# Nanobody mutations against a class III-fold aminotransferase

The target is an aminotransferase class III-fold pyridoxal phosphate-dependent enzyme from Candidatus Methylacidithermus pantelleriae, possibly a single domain of it.

Target sequence: MPEKGRLLLERLVGLASRFSILRAPRGLGLLAGVDVVDNNGRADPQKAIQIAKRLLERGLVLVPSGVKGSSLSFCPPLTIRRKELQWALEELERVLGSMA

Starting nanobody, numbered sequentially along the chain: QVQLQESGGGLVAAGGSLRLSCAASGNTSIISLMGWYRQAPGKERELVASISRRGDTDYADSVKGRFTISRDNAKNTVYLAMASLKPEDTAVYYCAAWRLRYDDDSGGYTMDVDYWGQGTQVTVSS

Here is the predicted structure of the unmutated complex.
Amino acid sequence: MPEKGRLLLERLVGLASRFSILRAPRGLGLLAGVDVVDNNGRADPQKAIQIAKRLLERGLVLVPSGVKGSSLSFCPPLTIRRKELQWALEELERVLGSMA
Amino acid sequence: QVQLQESGGGLVAAGGSLRLSCAASGNTSIISLMGWYRQAPGKERELVASISRRGDTDYADSVKGRFTISRDNAKNTVYLAMASLKPEDTAVYYCAAWRLRYDDDSGGYTMDVDYWGQGTQVTVSS
Repeated sequence: MPEKGRLLLERLVGLASRFSILRAPRGLGLLAGVDVVDNNGRADPQKAIQIAKRLLERGLVLVPSGVKGSSLSFCPPLTIRRKELQWALEELERVLGSMA
Repeated sequence: QVQLQESGGGLVAAGGSLRLSCAASGNTSIISLMGWYRQAPGKERELVASISRRGDTDYADSVKGRFTISRDNAKNTVYLAMASLKPEDTAVYYCAAWRLRYDDDSGGYTMDVDYWGQGTQVTVSS
């Protein structure tokens, strides 16, 4: 597993441990995903869209995905720099904190 | 097989400091993140802090600015420096280690806490 992909998955795992609206972080290469759920653990596509829209306003493109549209997919370019990846994860953390 | 051994807990007055240690032994090459959870009586176990092999840290909001996690990869040991302790920090503190594994169902990697220490009591008196 490439080092940048490991960083991405590790940070998503950390965020899912802190923010209960995230579940099931997963990764393959630089591709990563996480599920967005409500307080009862059920898929919450409205929150997924809300997170994606707030991140887009901050210049980060995350696409709602999955059968129910309640997952968030990270598809960074192969050339992404580590600091840009870290910036993206910090922005996600800020958005999640504003919705808690 | 990985074993985690905590040390450094105890009784301390409010405003005081403690330093917890957790040494990992066994097949430590499969460990990714290491960190600390805590569980107060009648409450669920909650993440306190985690740290990657590269030193990337994550903290619970309730401990940011007061606790510092660090990692010595050569010794397979993580440390939690706890300062400005409050009675609310009273809990059993558990060392945790995450294992990176490939999940055939998702076709990708996941990372779960597979290994736990026995716990060390931290008691903060008012």

All structures and binding outcomes here are in silico predictions, not measurements.

1. D56H, in the nanobody's CDR2, outperforms the starting design in silico. Asp56 forms a salt bridge with target Arg82 but lies near the like charge of target Glu10. His56 instead packs against target Arg11 and hydrogen-bonds to it, while binder Asp58 loses its salt bridge to that arginine. A largely neutral ring probably suits this patch of mixed charge better than a carboxylate. The mutant becomes the running best.

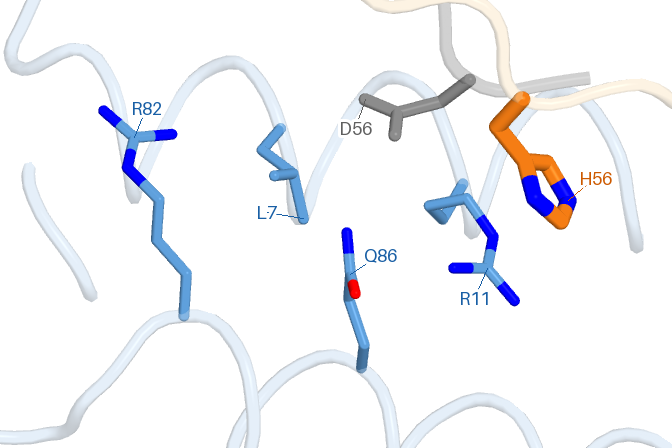
D56H near target Leu7, Arg11 and Arg82, with the old side chain gray, the new one orange and target residues blue. Throughout, dashed lines are the polar contacts of just the one model drawn; only those that persist from model to model count as bonds in the text.

2. S32G in CDR1 and G108I in CDR3 are together predicted to stabilize the complex. Ser32 hydrogen-bonds to target Arg6 and rests on Glu10, whereas Gly32 only grazes them. Position 108 touches the target strand around Gly27 lightly before and after. The clearest gain is indirect: binder Arg53 forms salt bridges with target Glu3 and Glu10. Removing the serine may let it settle there, though neither mutation is tested alone. Both are carried forward.

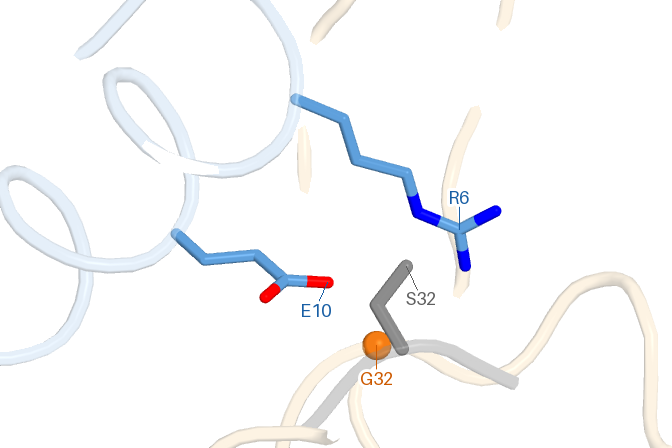
S32G beside target Arg6 and Glu10.

3. Y59Q in CDR2, with L100R and I108A in CDR3, leaves predicted binding about the same. Arg100 exchanges leucine's packing on target Met1 and Arg6 for a like charge near Arg6. Ala108 fits against target Arg26 and Gly27 more closely than isoleucine does, while position 59 remains marginal to target Arg18. A loss and a gain may be cancelling. The running best is unchanged.

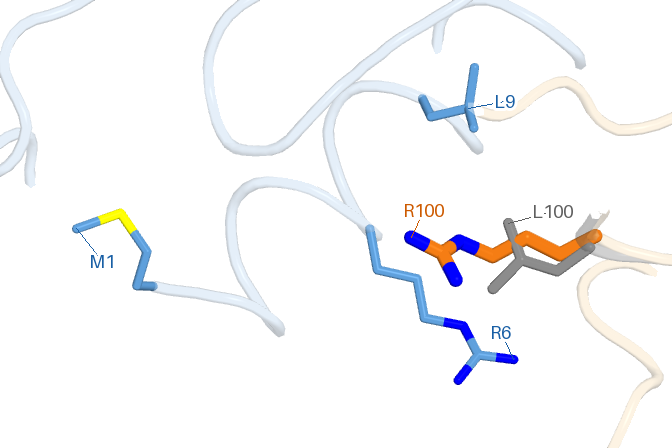
L100R with target Met1, Arg6 and Leu9.

4. L100R alone underperforms the running best in silico. Leucine can lie along the hydrocarbon stem of target Arg6, whereas arginine brings two positive charges together. Binder Ile31 also loses its backbone hydrogen bond to Arg6, and binder Arg53 its salt bridge to target Glu3. Repulsion and lost packing probably outweigh the new contacts made by binder Tyr109 and Thr110.

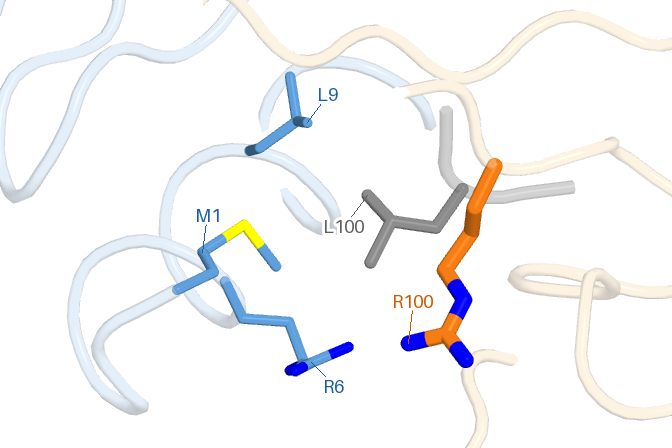
L100R near target Met1, Arg6 and Leu9.

5. With T110V in CDR3, predicted binding is far weaker. Thr110 only brushes target Leu9, Pro25 and Arg26, yet the mutant has no reliable docked arrangement. Valine has nearly the same shape, so the missing hydroxyl may matter to the loop's conformation or hydration. The target contacts do not explain the loss.

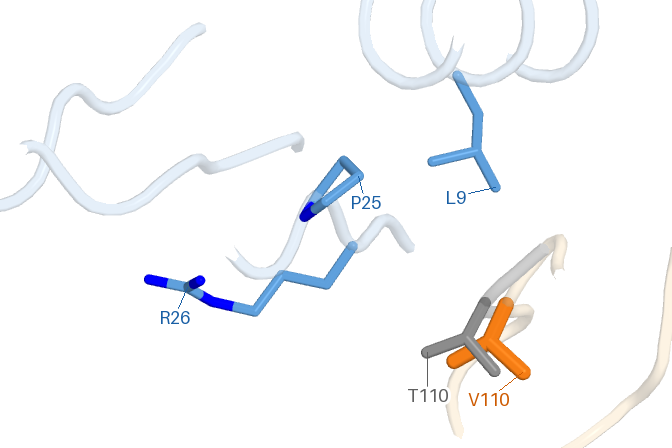
T110V beside target Leu9, Pro25 and Arg26.

6. L100R paired with D105S, also in CDR3, is predicted to destabilize the complex severely. No dependable binding mode emerges. Leu100's packing on target Met1 and Arg6 is forfeited, but Asp105 has no persistent target contact to lose. Since L100R alone costs less, the aspartate may support the loop or offset the added positive charge.

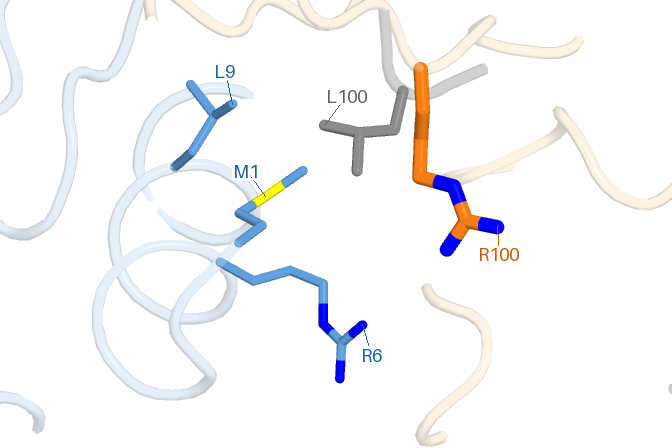
L100R with target Met1, Arg6 and Leu9 drawn.

7. R54K, in CDR2, makes no appreciable difference in silico. Lys54 gains a salt bridge with target Glu3 but, like the arginine, stays near the positive charge of target Arg82. Either basic residue seems tolerated, and an extra ion pair need not bring a net gain. Arg54 stays.

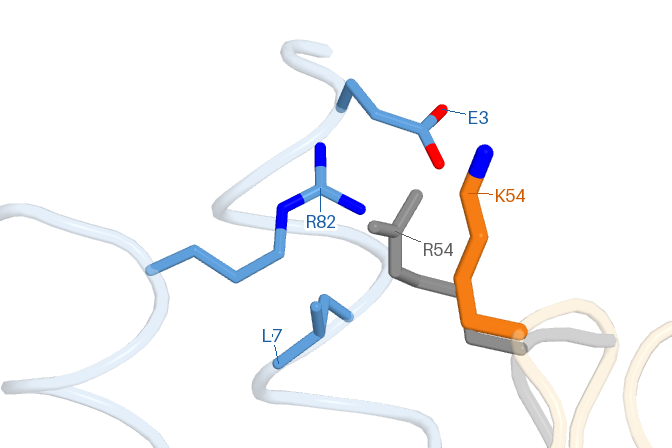
R54K among target Glu3, Leu7 and Arg82.

8. The CDR1 mutant L33Q falls far below the running best in silico. Both side chains pack on target Glu10, but with glutamine, binder Ile31 and Arg53 lose contacts with target Arg6, and the Arg53 salt bridge to target Glu3 disappears. A polar amide is probably costly to bury against this helix and may shift the neighbouring loops.

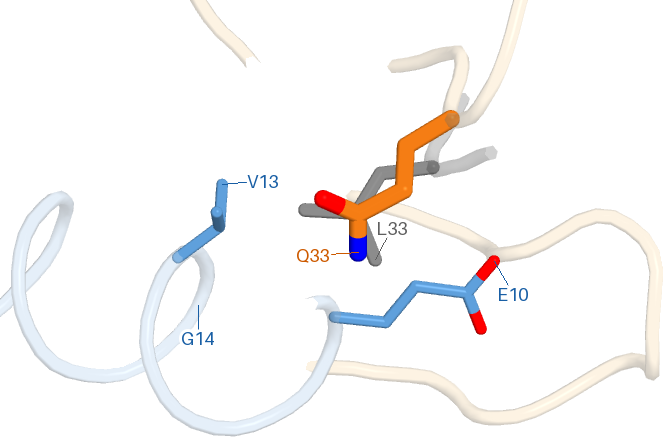
L33Q facing target Glu10, Val13 and Gly14.

9. Predicted binding is much weaker with S50G, at the base of CDR2. Ser50 makes only glancing contact with target Ser17, too little to explain why the mutant cannot be placed with confidence. Glycine may loosen the binder strand that supports the loop.

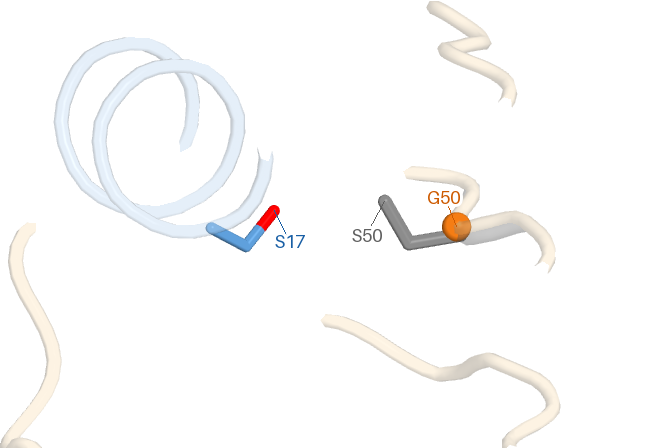
S50G near target Ser17, with the mutant laid onto the earlier design's pose.

10. Y59Q with L100R underperforms in silico. Gln59, like the tyrosine, scarcely reaches target Arg18, and Arg100 again replaces packing with a like charge beside target Arg6. The result resembles L100R alone, so Y59Q seems to matter little. Mutant 3 differs only by I108A and holds level, which suggests that alanine at 108 compensates.

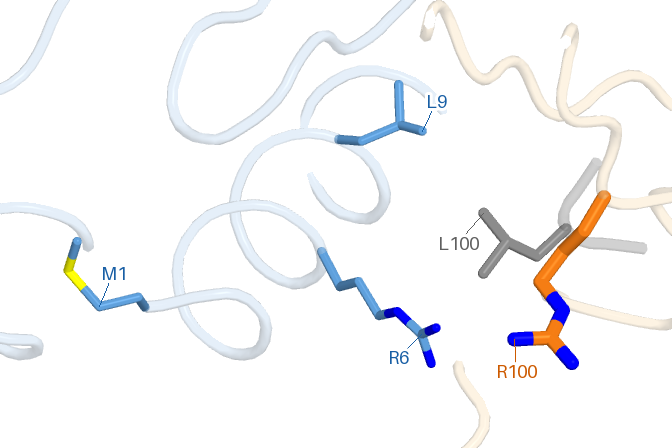
L100R alongside target Met1, Arg6 and Leu9.

11. Combining L100R and T110V is predicted to destabilize the complex greatly. The mutant gives up both the leucine on target Met1 and Arg6 and the threonine near target Pro25, and it finds no convincing position. T110V does comparable damage alone, and Arg100 offers no rescue.

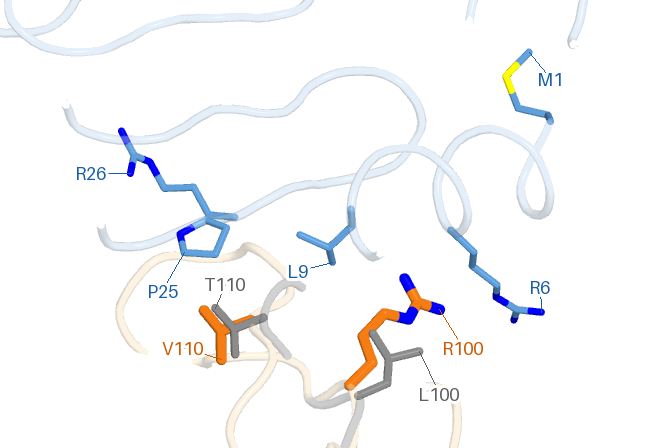
L100R and T110V with target Met1, Arg6, Leu9, Pro25 and Arg26.

12. Y109K and T110Q, adjacent in CDR3, make predicted binding far weaker. Tyr109 packs on target Met1, hydrogen-bonds to its backbone and pairs main chain to main chain with target Gly27. The mutant has no trustworthy docking. Lysine is a poor substitute for an aromatic surface, but position 110 is sensitive in itself, so the blame cannot be divided.

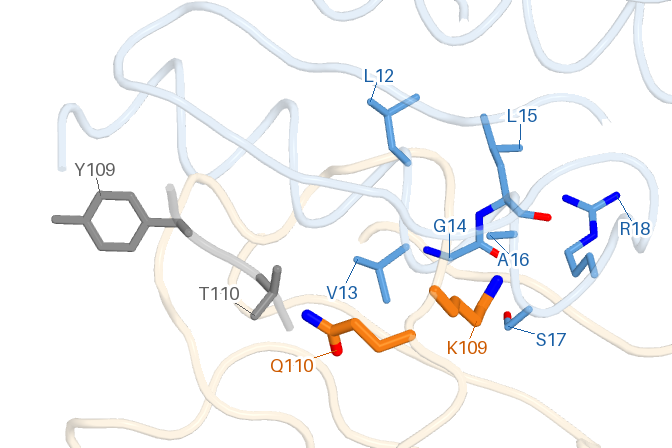
Y109K and T110Q laid onto the earlier design's pose, with target Leu12 through Arg18.

13. S52T and D58I in CDR2, together with I108A, outperform the running best in silico. Thr52 packs on target Glu10, which serine only grazes. Ile58 keeps the packing on target Gly14 and Arg18, giving up aspartate's salt bridge to Arg18 but also its repulsion from target Glu93. Binder Asp61 now pairs with Arg18. Ala108 sits against target Gly27, and binder Tyr109 regains packing on Leu28 while losing its hydrogen bond to Met1. Closer fit and less charge conflict are plausible causes, although the individual shares are unknown. All three mutations enter the running best.

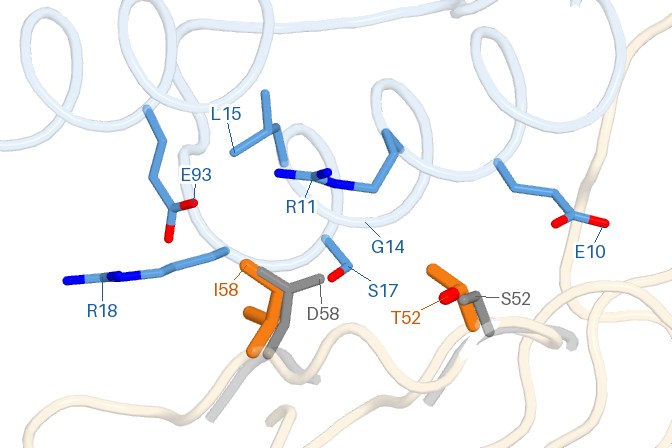
D58I and S52T with target Glu10, Arg11, Gly14, Arg18 and Glu93.

14. I58Q with Y109L underperforms by a wide margin in silico. Gln58 retains the packing and adds hydrogen bonds to target Arg18 and Glu93. Leu109 keeps the backbone bond to target Gly27 but leaves Met1 and Leu28 for Leu9, and binder Arg53 loses its salt bridge to target Glu3. Either mutation could be responsible, and the added hydrogen bonds do not make up the loss.

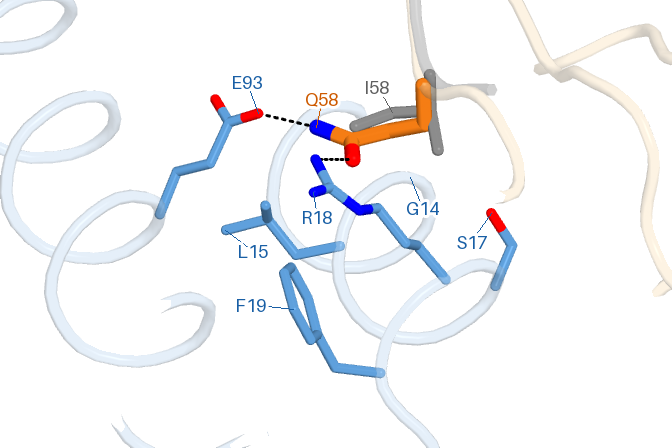
I58Q near target Gly14, Arg18 and Glu93.

15. The triple mutant I31S, W98Y and Y109F is predicted to bind far more weakly. In CDR3, Tyr98 still packs on target Val13, and Phe109 preserves tyrosine's contacts with target Met1, Gly27 and Leu28. In CDR1, Ser31 lacks isoleucine's backbone hydrogen bond to target Arg6. Binder Ser29 loses its own bond to Arg6, and binder Arg53 stops packing on Arg6 and Glu10. The visible losses centre on Arg6, but no single mutation can be blamed.

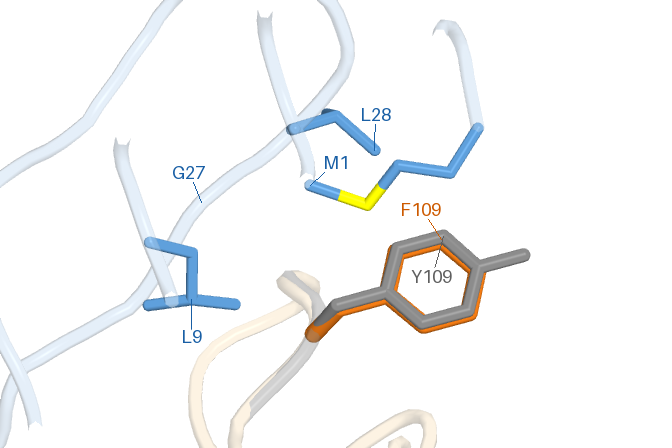
Y109F with target Met1, Leu9, Gly27 and Leu28.

16. G32D is predicted to destabilize the complex sharply. Gly32 lies at the edge of contact with target Arg6 and Glu10, and with aspartate no credible complex forms. Serine is accommodated here in the starting design, so the likely problem is a larger, negative side chain beside Glu10.

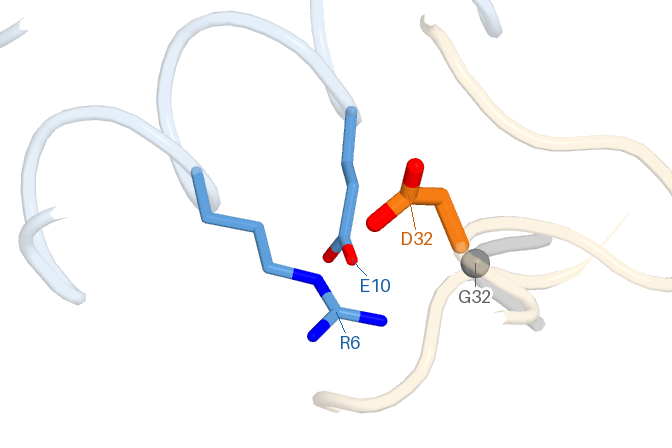
G32D near target Arg6 and Glu10, with the mutant laid onto the earlier design's pose.

17. I30V in CDR1 and I58V leave predicted binding essentially unchanged. Position 30 remains peripheral to target Arg6, and Val58 covers target Gly14 and Arg18 as isoleucine does. A branched hydrophobic residue of either size appears sufficient at 58. The running best keeps both isoleucines.

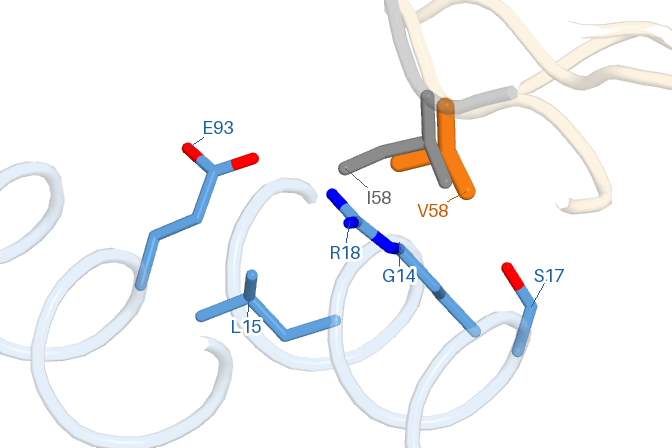
I58V near target Gly14, Arg18 and Glu93.

18. T52R gives far weaker predicted binding. Thr52 packs on target Glu10, and although arginine might seem a natural partner for that acid, the mutant has no well-defined placement. A site that accepts serine and threonine probably lacks room for it, and binder Arg53 already supplies the positive charge.

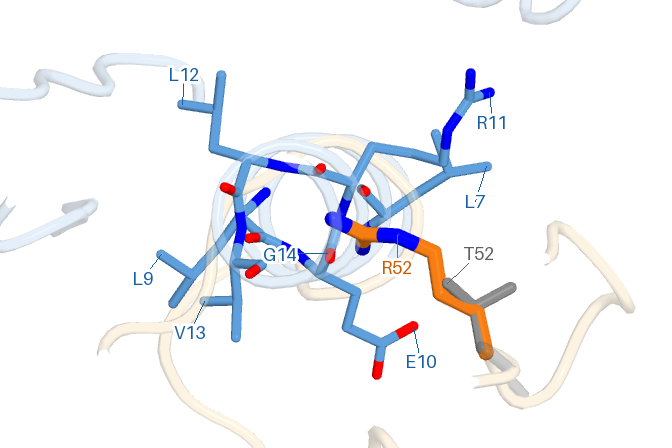
T52R laid onto the earlier design's pose, with target Leu7 and Leu9 through Gly14.

The best design overall is mutant 13, which differs from the start by S32G, S52T, D56H, D58I and G108A. It far outperforms the starting nanobody in silico, and its interface is predicted with moderate confidence.

Final sequence: QVQLQESGGGLVAAGGSLRLSCAASGNTSIIGLMGWYRQAPGKERELVASITRRGHTIYADSVKGRFTISRDNAKNTVYLAMASLKPEDTAVYYCAAWRLRYDDDSGAYTMDVDYWGQGTQVTVSS

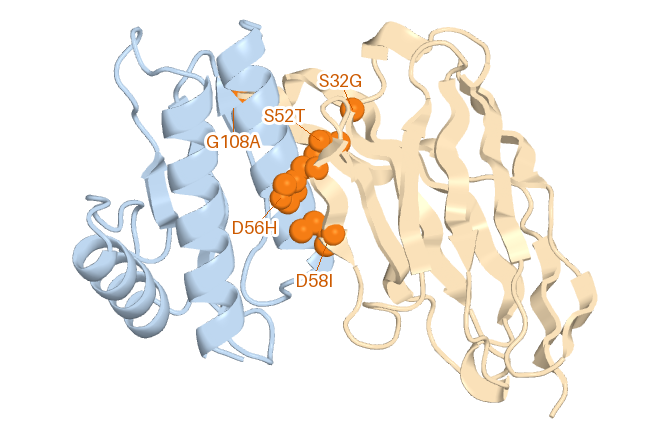
The whole final complex, with the target pale blue, the binder pale orange and the side chains that differ from the start as orange spheres.

The predictions favor a binder that covers the target helix from Glu3 to Arg18 with close packing and a few well-placed charges. Binder Arg53 bridges target Glu3 and Glu10, Asp61 pairs with target Arg18, and His56 meets target Arg11. Target Arg6 is best served by Leu100 and the backbones of binder Ser29 and Ile31. Around target Glu10 and Val13, the favored designs have small residues at 32 and 52, leucine at 33, and Trp98 and Met111 for packing. Isoleucine or valine at 58 covers target Gly14. At the target strand, they place a small Ala108 beside Tyr109, which bonds to the Gly27 backbone and packs on Met1 and Leu28.

The predictions disfavor aspartate at 32 or 56, both near target Glu10, as well as arginine at 100, glutamine at 33 and a long side chain at 52. They also favor keeping binder Ser50 and Thr110, and perhaps Asp105, even though these residues have little or no contact with the target.